# Side-chain swaps in a minibinder against FliS

The target is the bacterial flagellar secretion chaperone FliS.

Target sequence: MNGSAAISTYRSVSNQSAVVDTNPHQLVLMLIDGAIEKTGAALGRLRSGEIAEKGRLIGGSIAIIDGLRVSLDHEAGGELAANLERIYDYMSRRLLEANMRNEPAGLEEVISLLKEIREAWSAIPQEVRGGRCARSDGRQQTLAAQ

Starting binder: SAKELLAKAAQKPNKEDFLIQKKETEKWLEDYLNNPDISEEEKEQQKKGVEGALDFLDERYDEAEQ

Modelled complex:
């Protein structure tokens, strides 16, 4: 896998931190970690019988995964971006199913997928210089507002 | 295995698979919202999450179709 092409898979996104300049690589990692955390918390709530909170956490995880999907730059990322989009779509569909059926297995599958993506993304050497503001829609700061 | 899960997840669902999941989800939500044993707070939270996910999937279907 080309490390520069992998970093270019995501568009530049402003984040809500005190640092105005955002490393796109770090922002993606933060989003993946957020989705893992919310899905893991939902698994704990499901096992405790806290069904309303489980549903809220799953909804939050789906929202993060959709943010990752929408952030993909298909022109820069090519086939890798297309593959990631399919995987994110699968995760959203699987989370929806697990929520409806109260099935821990679906939550565990999504956590496994997120960890695989995180591991591959973390393995990209930091000296690689692709993706940072390489492509701009001119409205990135507006779209990054939450 | 992780490789098998990634390969499965990377498969694009066809239109029929999406429509089946959407129909099943909508029926489930209707039954859920009509269940008198479920609190209004829980109904509201589940409705938000499910409808948000359906909107996301509808966008994916429309993009693939066109």
């Amino acid at each position: 896998m080309n490390g520069s092409a992998a970093i270019s898979t995501y568009r530049s996104v402003s984040n809500q931190s005190a640092v105005v300049d955002t490393n796109p690589h770090q922002l993606v990692l933060m989003l993946i970690d957020g989705a893992i955390e919310k899905t893991g918390a939902a698994l704990g709530r499901l096992r405790s019988g806290e069904i309303a909170e489980k549903g809220r956490l799953i909804g939050g995880s789906i929202a993060i995964i959709d943010g990752l999907r929408v952030s993909l730059d298909h022109e820069a990322g090519g086939e890798l971006a297309a593959n990631l989009e399919r995987i994110y779509d699968y995760m959203s569909r699987r989370l929806l199913e697990a929520n409806m059926r109260n099935e821990p297995a679906g939550l565990e599958e999504v956590i496994s997928l997120l960890k695989e993506i995180r591991e591959a993304w973390s393995a990209i050497p930091q000296e690689v210089r692709g993706g940072r503001c390489a492509r701009s829609d001119g409205r990135q700061q507006t779209l990054a507002a939450q | 295995s992780a490789k098998e899960l990634l390969a499965k997840a990377a498969q694009k669902p066809n239109k029929e698979d999406f429509l089946i999941q959407k129909k099943e989800t909508e029926k489930w939500l209707e039954d859920y919202l009509n269940n008198p044993d479920i609190s209004e707070e829980e109904k509201e939270q589940q409705k938000k999450g499910v409808e948000g996910a359906l909107d996301f999937l509808d966008e994916r279907y429309d993009e693939a179709e066109q």

The structures, and every judgment of whether a swap strengthens, weakens or preserves binding, are computed rather than measured.

## Ala2 to Ile, Arg60 to Tyr

Predicted affinity after alanine 2 to isoleucine and arginine 60 to tyrosine turns out far lower than for the starting design, our baseline. The binder's Ala2, in helix 1, rests against FliS Glu116, while its Arg60, in helix 3, forms salt bridges with FliS Glu85 and Asp89. Tyrosine cannot replace that charge, a plausible cost, although the mutant has no reliable pose to inspect.

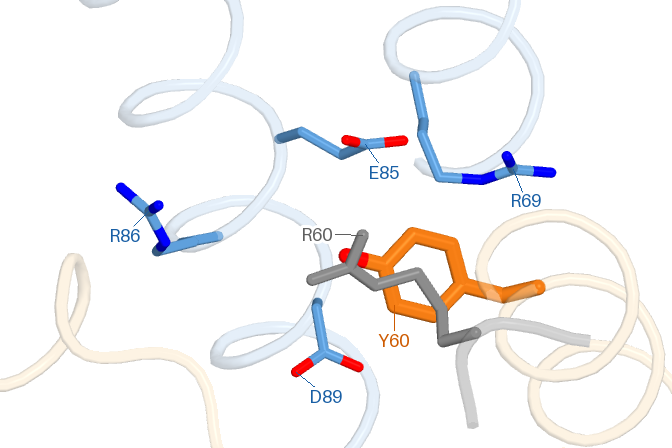
Arginine 60 (gray) to tyrosine (orange), with FliS Arg69, Glu85, Arg86 and Asp89 (blue). Dashes in these pictures mark polar contacts in a single prediction; the text counts only contacts that most of the models share.

## Ala2 to His, Leu6 to Lys, Phe56 to Ser

Alanine 2 to histidine, leucine 6 to lysine and phenylalanine 56 to serine give a predicted regression from the baseline. The binder's Leu6 lies against FliS Leu113 and Glu116, and its Phe56 against FliS Asp66 and Ser92. The swaps sacrifice hydrophobic surface, but the new contacts are uncertain.

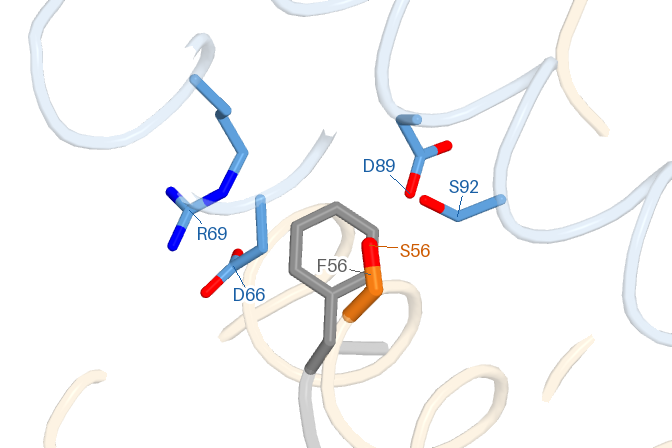
Phenylalanine 56 to serine, overlaid on the baseline pose, with FliS Asp66, Arg69 and Ser92.

## Lys8 to Met, Glu42 to Arg, Gln45 to Ile

The mutant with lysine 8 to methionine, glutamate 42 to arginine and glutamine 45 to isoleucine has far lower computed affinity. The baseline's Lys8 leans on FliS Tyr90 and its Glu42 on FliS Ile51 and Ala52, while Gln45 only grazes the target. Without a dependable pose, I cannot apportion the loss.

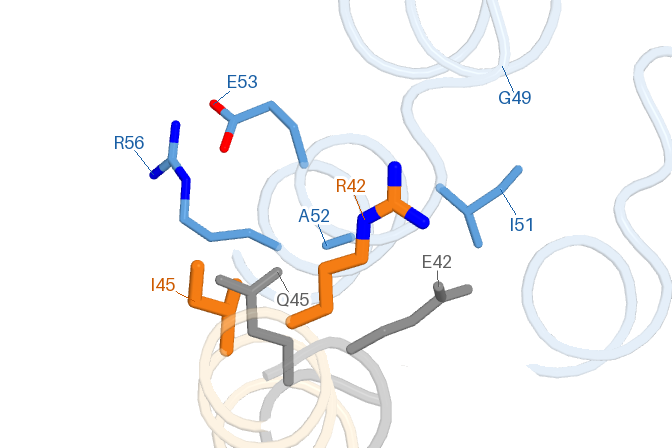
Glutamine 45 to isoleucine and glutamate 42 to arginine, with FliS Ile51, Ala52, Glu53 and Arg56.

## Ala9 to Val, Ala10 to Ser

In a word, the prediction for alanine 9 to valine with alanine 10 to serine is worse. The binder's Ala9 nestles against FliS Ile87, Tyr90 and Leu113, and its loop residue Ala10 makes a backbone hydrogen bond to FliS Arg86. Branched valine may crowd this patch, though its placement is unresolved.

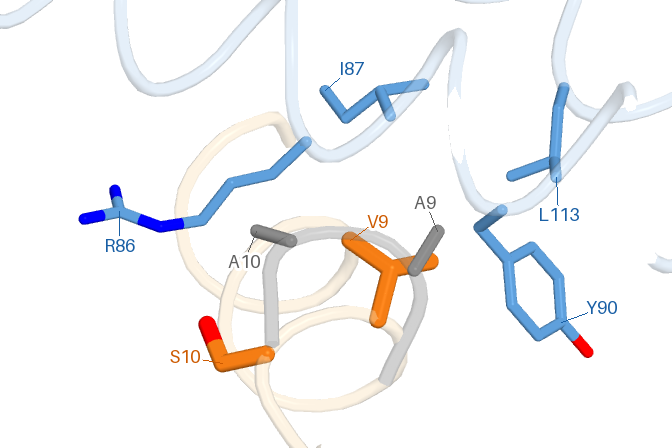
Alanine 9 to valine and alanine 10 to serine, with FliS Arg86, Ile87, Tyr90 and Leu113.

## Asp17 to Glu, Gln45 to Arg

Judged against the baseline, aspartate 17 to glutamate with glutamine 45 to arginine diminishes modelled binding. The binder's Asp17, in helix 2, has no persistent partner, and its Gln45 brushes FliS Ala52, Glu53 and Arg56. Repulsion between the arginines is conceivable, but no clear pose emerges.

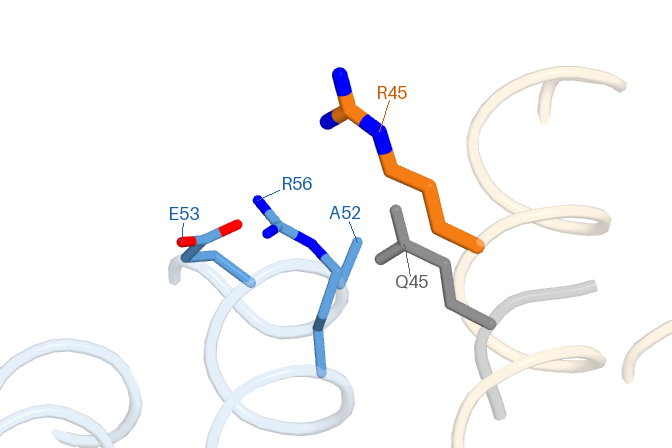
Glutamine 45 to arginine, with FliS Ala52, Glu53 and Arg56.

## Leu6 to His, Phe56 to Ser

When it comes to leucine 6 to histidine with phenylalanine 56 to serine, predicted binding stays about where it was. The new His6 meets FliS Ile87 and hydrogen-bonds to FliS Glu116, while the new Ser56 hydrogen-bonds to FliS Asp66 and Arg69. Binder Glu24 also gains a salt bridge to FliS Arg101. Polar contacts seem to offset the lost packing, and neither swap is kept.

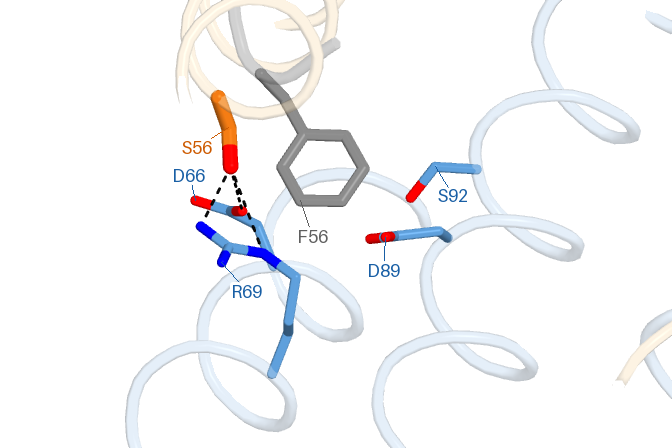
Phenylalanine 56 to serine, with FliS Asp66, Arg69 and Ser92.

## Leu6 to Ser, Thr25 to Asp, Gln46 to Tyr

Computed affinity after leucine 6 to serine, threonine 25 to aspartate and glutamine 46 to tyrosine turns out far lower. The baseline's Thr25 touches FliS Leu96 and Met100, and its Gln46 hydrogen-bonds to FliS Asn99. The pose is uncertain, but a carboxylate facing those hydrophobic residues could be costly.

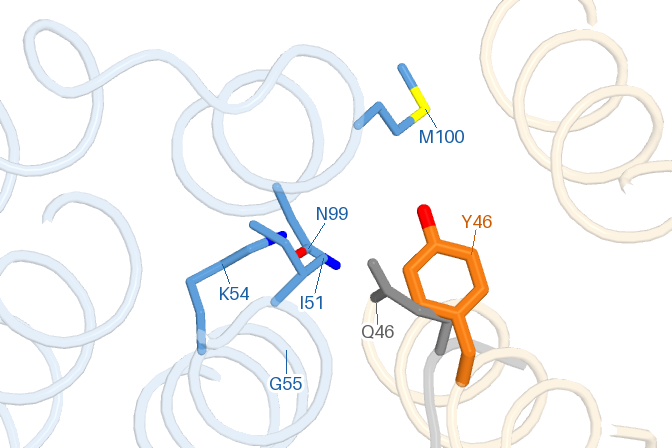
Glutamine 46 to tyrosine, overlaid on the baseline pose, with FliS Lys54, Asn99 and Met100.

## Leu6 to Tyr, Glu42 to Trp, Phe56 to Ala

Leucine 6 to tyrosine, glutamate 42 to tryptophan and phenylalanine 56 to alanine amount to a predicted step back. Two packing positions grow bulkier, while the third loses the ring facing FliS Asp66 and Ser92. Unlike serine, alanine offers no side-chain hydrogen bonds in exchange, though no trustworthy pose tests this explanation.

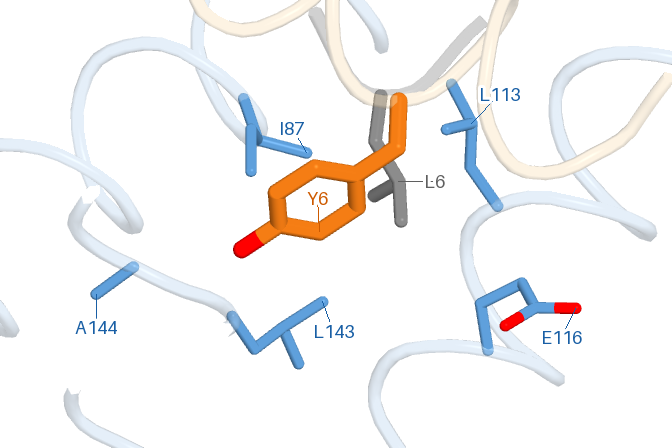
Leucine 6 to tyrosine, with FliS Ile87, Leu113 and Glu116.

## Lys8 to Gln, Val50 to Asp, Leu57 to His

The mutant with lysine 8 to glutamine, valine 50 to aspartate and leucine 57 to histidine has lower modelled affinity. In binder helix 3, Val50 skims FliS Leu96 and Asn99, and Leu57 presses on FliS Arg93 and Leu96. More polar replacements may suit that target leucine poorly, although their contacts are unknown.

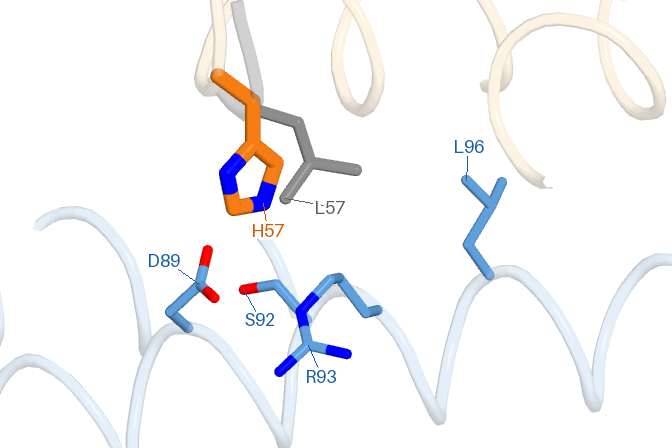
Leucine 57 to histidine, overlaid on the baseline pose, with FliS Arg93 and Leu96.

## Gln45 to His, Glu63 to Asn

My one-word summary of the prediction for glutamine 45 to histidine with glutamate 63 to asparagine is worse. Binder Gln45 is peripheral, and binder Glu63 sits near FliS Glu85, so removing its charge should ease repulsion. These contacts do not explain the loss, and the mutant cannot be placed reliably.

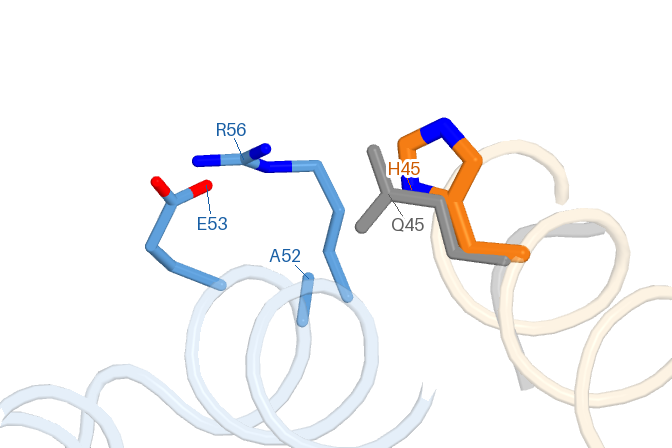
Glutamine 45 to histidine, overlaid on the baseline pose, with FliS Ala52, Glu53 and Arg56.

## Val50 to Lys, Arg60 to Asn

Against the baseline, valine 50 to lysine with arginine 60 to asparagine greatly diminishes predicted binding. Short, neutral asparagine cannot form salt bridges with FliS Glu85 and Asp89. The pose is unresolved, but both mutants lacking binder Arg60 fall steeply, which implicates it without isolating it.

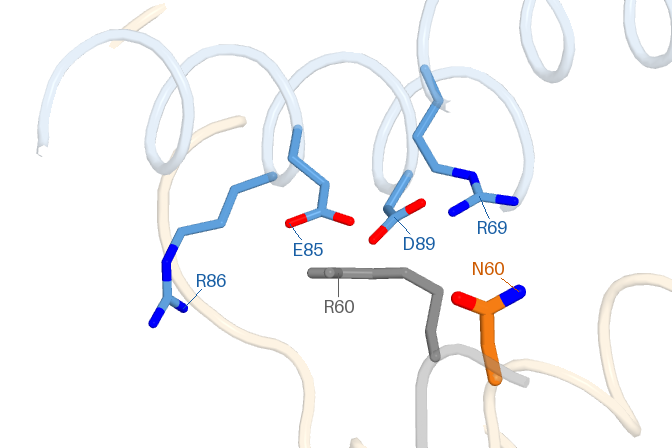
Arginine 60 to asparagine, with FliS Arg69, Glu85 and Asp89.

## Gln46 to Met, Glu63 to Lys

With glutamine 46 to methionine and glutamate 63 to lysine, modelled binding gets worse. Methionine lacks the amide suited to bonding with FliS Asn99, which may outweigh any attraction between the new lysine and FliS Glu85. There is no firm pose to check.

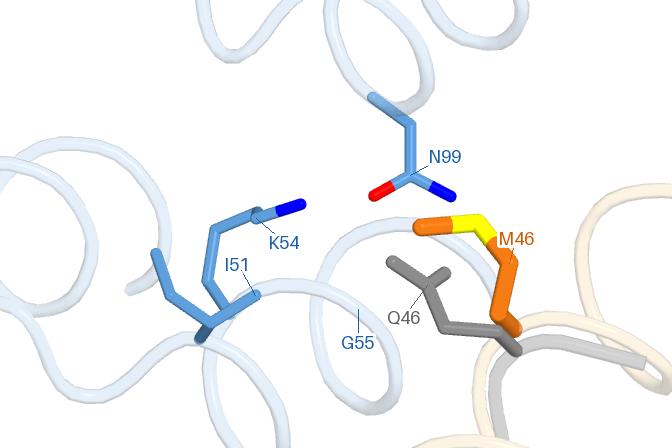
Glutamine 46 to methionine, overlaid on the baseline pose, with FliS Lys54 and Asn99.

## Glu42 to Met, Phe56 to Glu

Expected affinity after glutamate 42 to methionine and phenylalanine 56 to glutamate turns out lower. Methionine looks compatible with FliS Ile51 and Ala52, so I suspect the acid replacing a ring beside FliS Asp66, though the new geometry is uncertain.

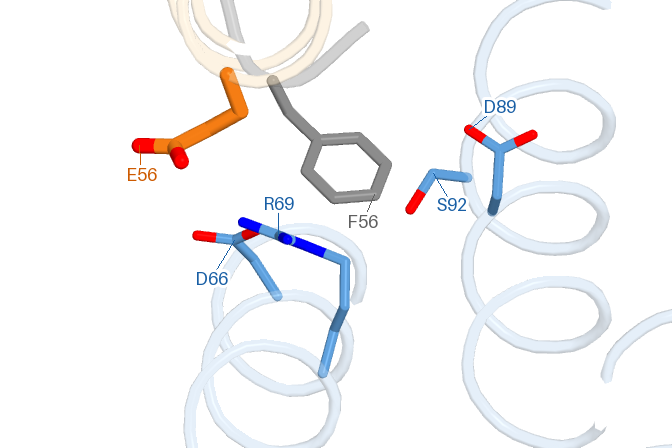
Phenylalanine 56 to glutamate, overlaid on the baseline pose, with FliS Asp66, Arg69 and Asp89.

## Ala10 to Gly, Ala53 to Ser, Phe56 to Tyr

Alanine 10 to glycine, alanine 53 to serine and phenylalanine 56 to tyrosine give a large predicted improvement, and all three enter the baseline. The binder shifts, and its Tyr56 keeps the contacts with FliS Asp66 and Ser92, reaches FliS Ile62 and Leu96, and hydrogen-bonds to that aspartate.

Binder Ala53 previously covered those two hydrophobic residues, whereas the new serine only brushes FliS Leu96 and Asn99. Binder Gly10 retains the backbone bond to FliS Arg86 but lets go of FliS Ile87. Tyrosine's pairing of ring and hydroxyl is an attractive explanation, although the three swaps cannot be separated.

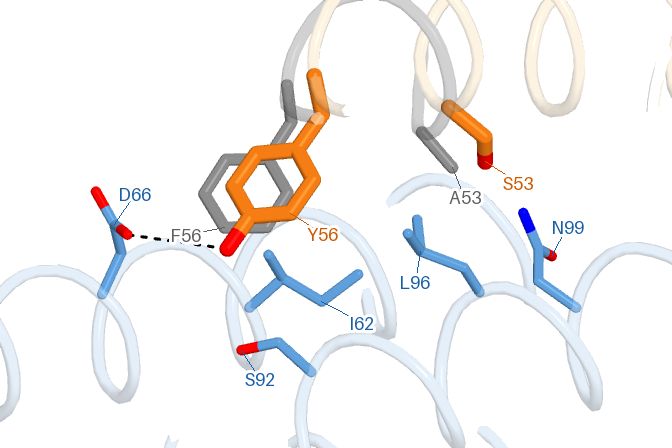
Phenylalanine 56 to tyrosine and alanine 53 to serine, the old binder overlaid on the new pose, with FliS Ile62, Asp66, Ser92, Leu96 and Asn99.

## Trp28 to Tyr, Glu42 to Lys

The mutant with tryptophan 28 to tyrosine and glutamate 42 to lysine has higher computed affinity and becomes the baseline. Its Tyr28 covers FliS Met100 and Arg101 as tryptophan does, and its position 42 merely trades a glancing contact with FliS Ile51 for one with FliS Gly49.

The benefit may be indirect. Binder Ser53 and the backbone of binder Gly49 now hydrogen-bond to FliS Asn99, while binder Gln46 exchanges bonds to FliS Lys54 and the Asn99 backbone for one to FliS Asn102.

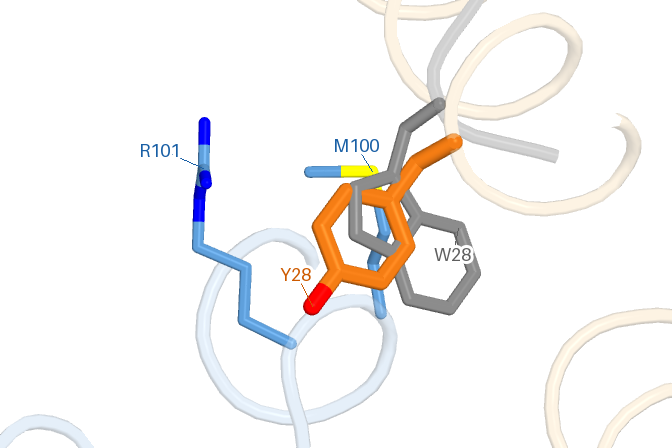
Tryptophan 28 to tyrosine, with FliS Met100 and Arg101.

## Ala2 to Leu, Gln11 to His

In a word, alanine 2 to leucine with glutamine 11 to histidine is predicted to be worse. Binder position 2 goes from no stable contact to grazing FliS Ile87, and position 11 still skims FliS Arg86. The cost may lie at FliS Arg93, which loses packing from binder Pro13 and Phe18 and a hydrogen bond from binder Gln21.

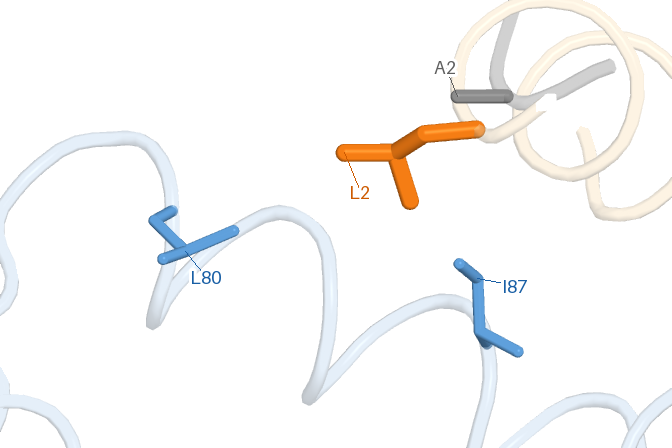
Alanine 2 to leucine, with FliS Leu80 and Ile87.

## Asp17 to Glu, Ser53 to Ala

Judged against the baseline, aspartate 17 to glutamate with serine 53 to alanine sharply diminishes modelled binding. Binder position 17 loses its backbone hydrogen bond to FliS Arg93, and binder Gln21 also loses a bond to that arginine. Alanine gives up serine's bond to FliS Asn99 and scarcely reaches FliS Leu96. Either site could account for the drop.

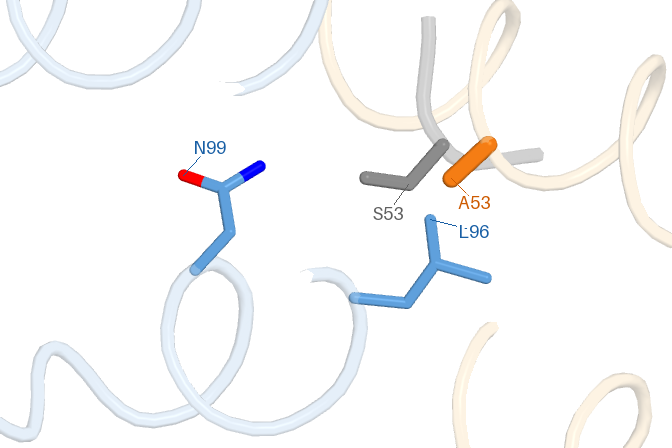
Serine 53 to alanine, with FliS Leu96 and Asn99.

## Glu24 to Tyr, Gln45 to Met

As for glutamate 24 to tyrosine with glutamine 45 to methionine, predicted binding gets much worse. The tyrosine turns a light touch on FliS Met100 into packing and hydrogen-bonds to FliS Arg101. However, methionine loses glutamine's bond to the FliS Ile51 backbone and its contact with FliS Ala52. Binder Gln21 again drops a bond to FliS Arg93, and binder Tyr56 stops packing against FliS Asp66. The losses apparently outweigh the gains.

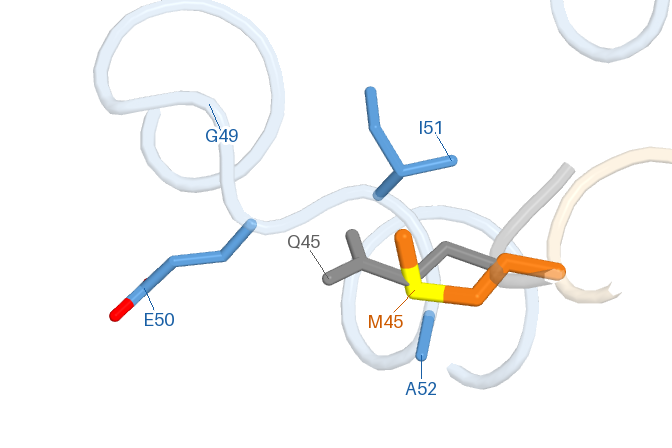
Glutamine 45 to methionine, with FliS Gly49, Glu50, Ile51 and Ala52.

## What FliS wants from a binder

The best design carries alanine 10 to glycine, tryptophan 28 to tyrosine, glutamate 42 to lysine, alanine 53 to serine and phenylalanine 56 to tyrosine. It is predicted to bind far better than the start, with a confidently modelled interface.

Final binder: SAKELLAKAGQKPNKEDFLIQKKETEKYLEDYLNNPDISEEKKEQQKKGVEGSLDYLDERYDEAEQ

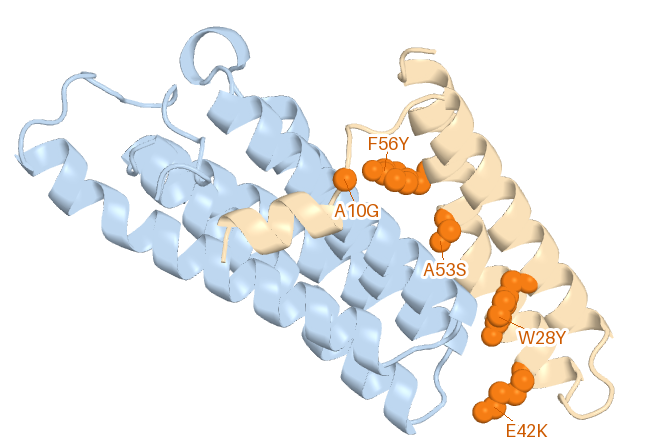
The final complex, with FliS pale blue, the binder pale orange and the changed side chains as orange spheres.

Every mutant combines swaps, so preferences at single positions are inferences. In binder helix 1, the predictions favor nonpolar Leu5, Leu6 and a small Ala9 against the FliS patch of Ile87, Tyr90 and Leu113. They also favor keeping binder Pro13, Asp17, Phe18 and Gln21 around FliS Arg93, with an uncharged Thr25 and an aromatic Tyr28 from the binder covering FliS Met100.

Along binder helix 3, they favor hydrogen bonds from Gln45 to the FliS Ile51 backbone, from Gln46 to FliS Asn102, and from Ser53 and the Gly49 backbone to FliS Asn99. Binder Tyr56 supplies both packing and a bond to FliS Asp66, and binder Leu57 covers FliS Leu96. The binder's Arg60 and Glu63 pair with FliS Asp89 and Arg69, respectively.

The predictions disfavor removing those binder charges, enlarging binder Ala9, placing charge near FliS Leu96 or an acid beside FliS Asp66, and adding new contacts at the expense of the hydrogen bonds to FliS Arg93.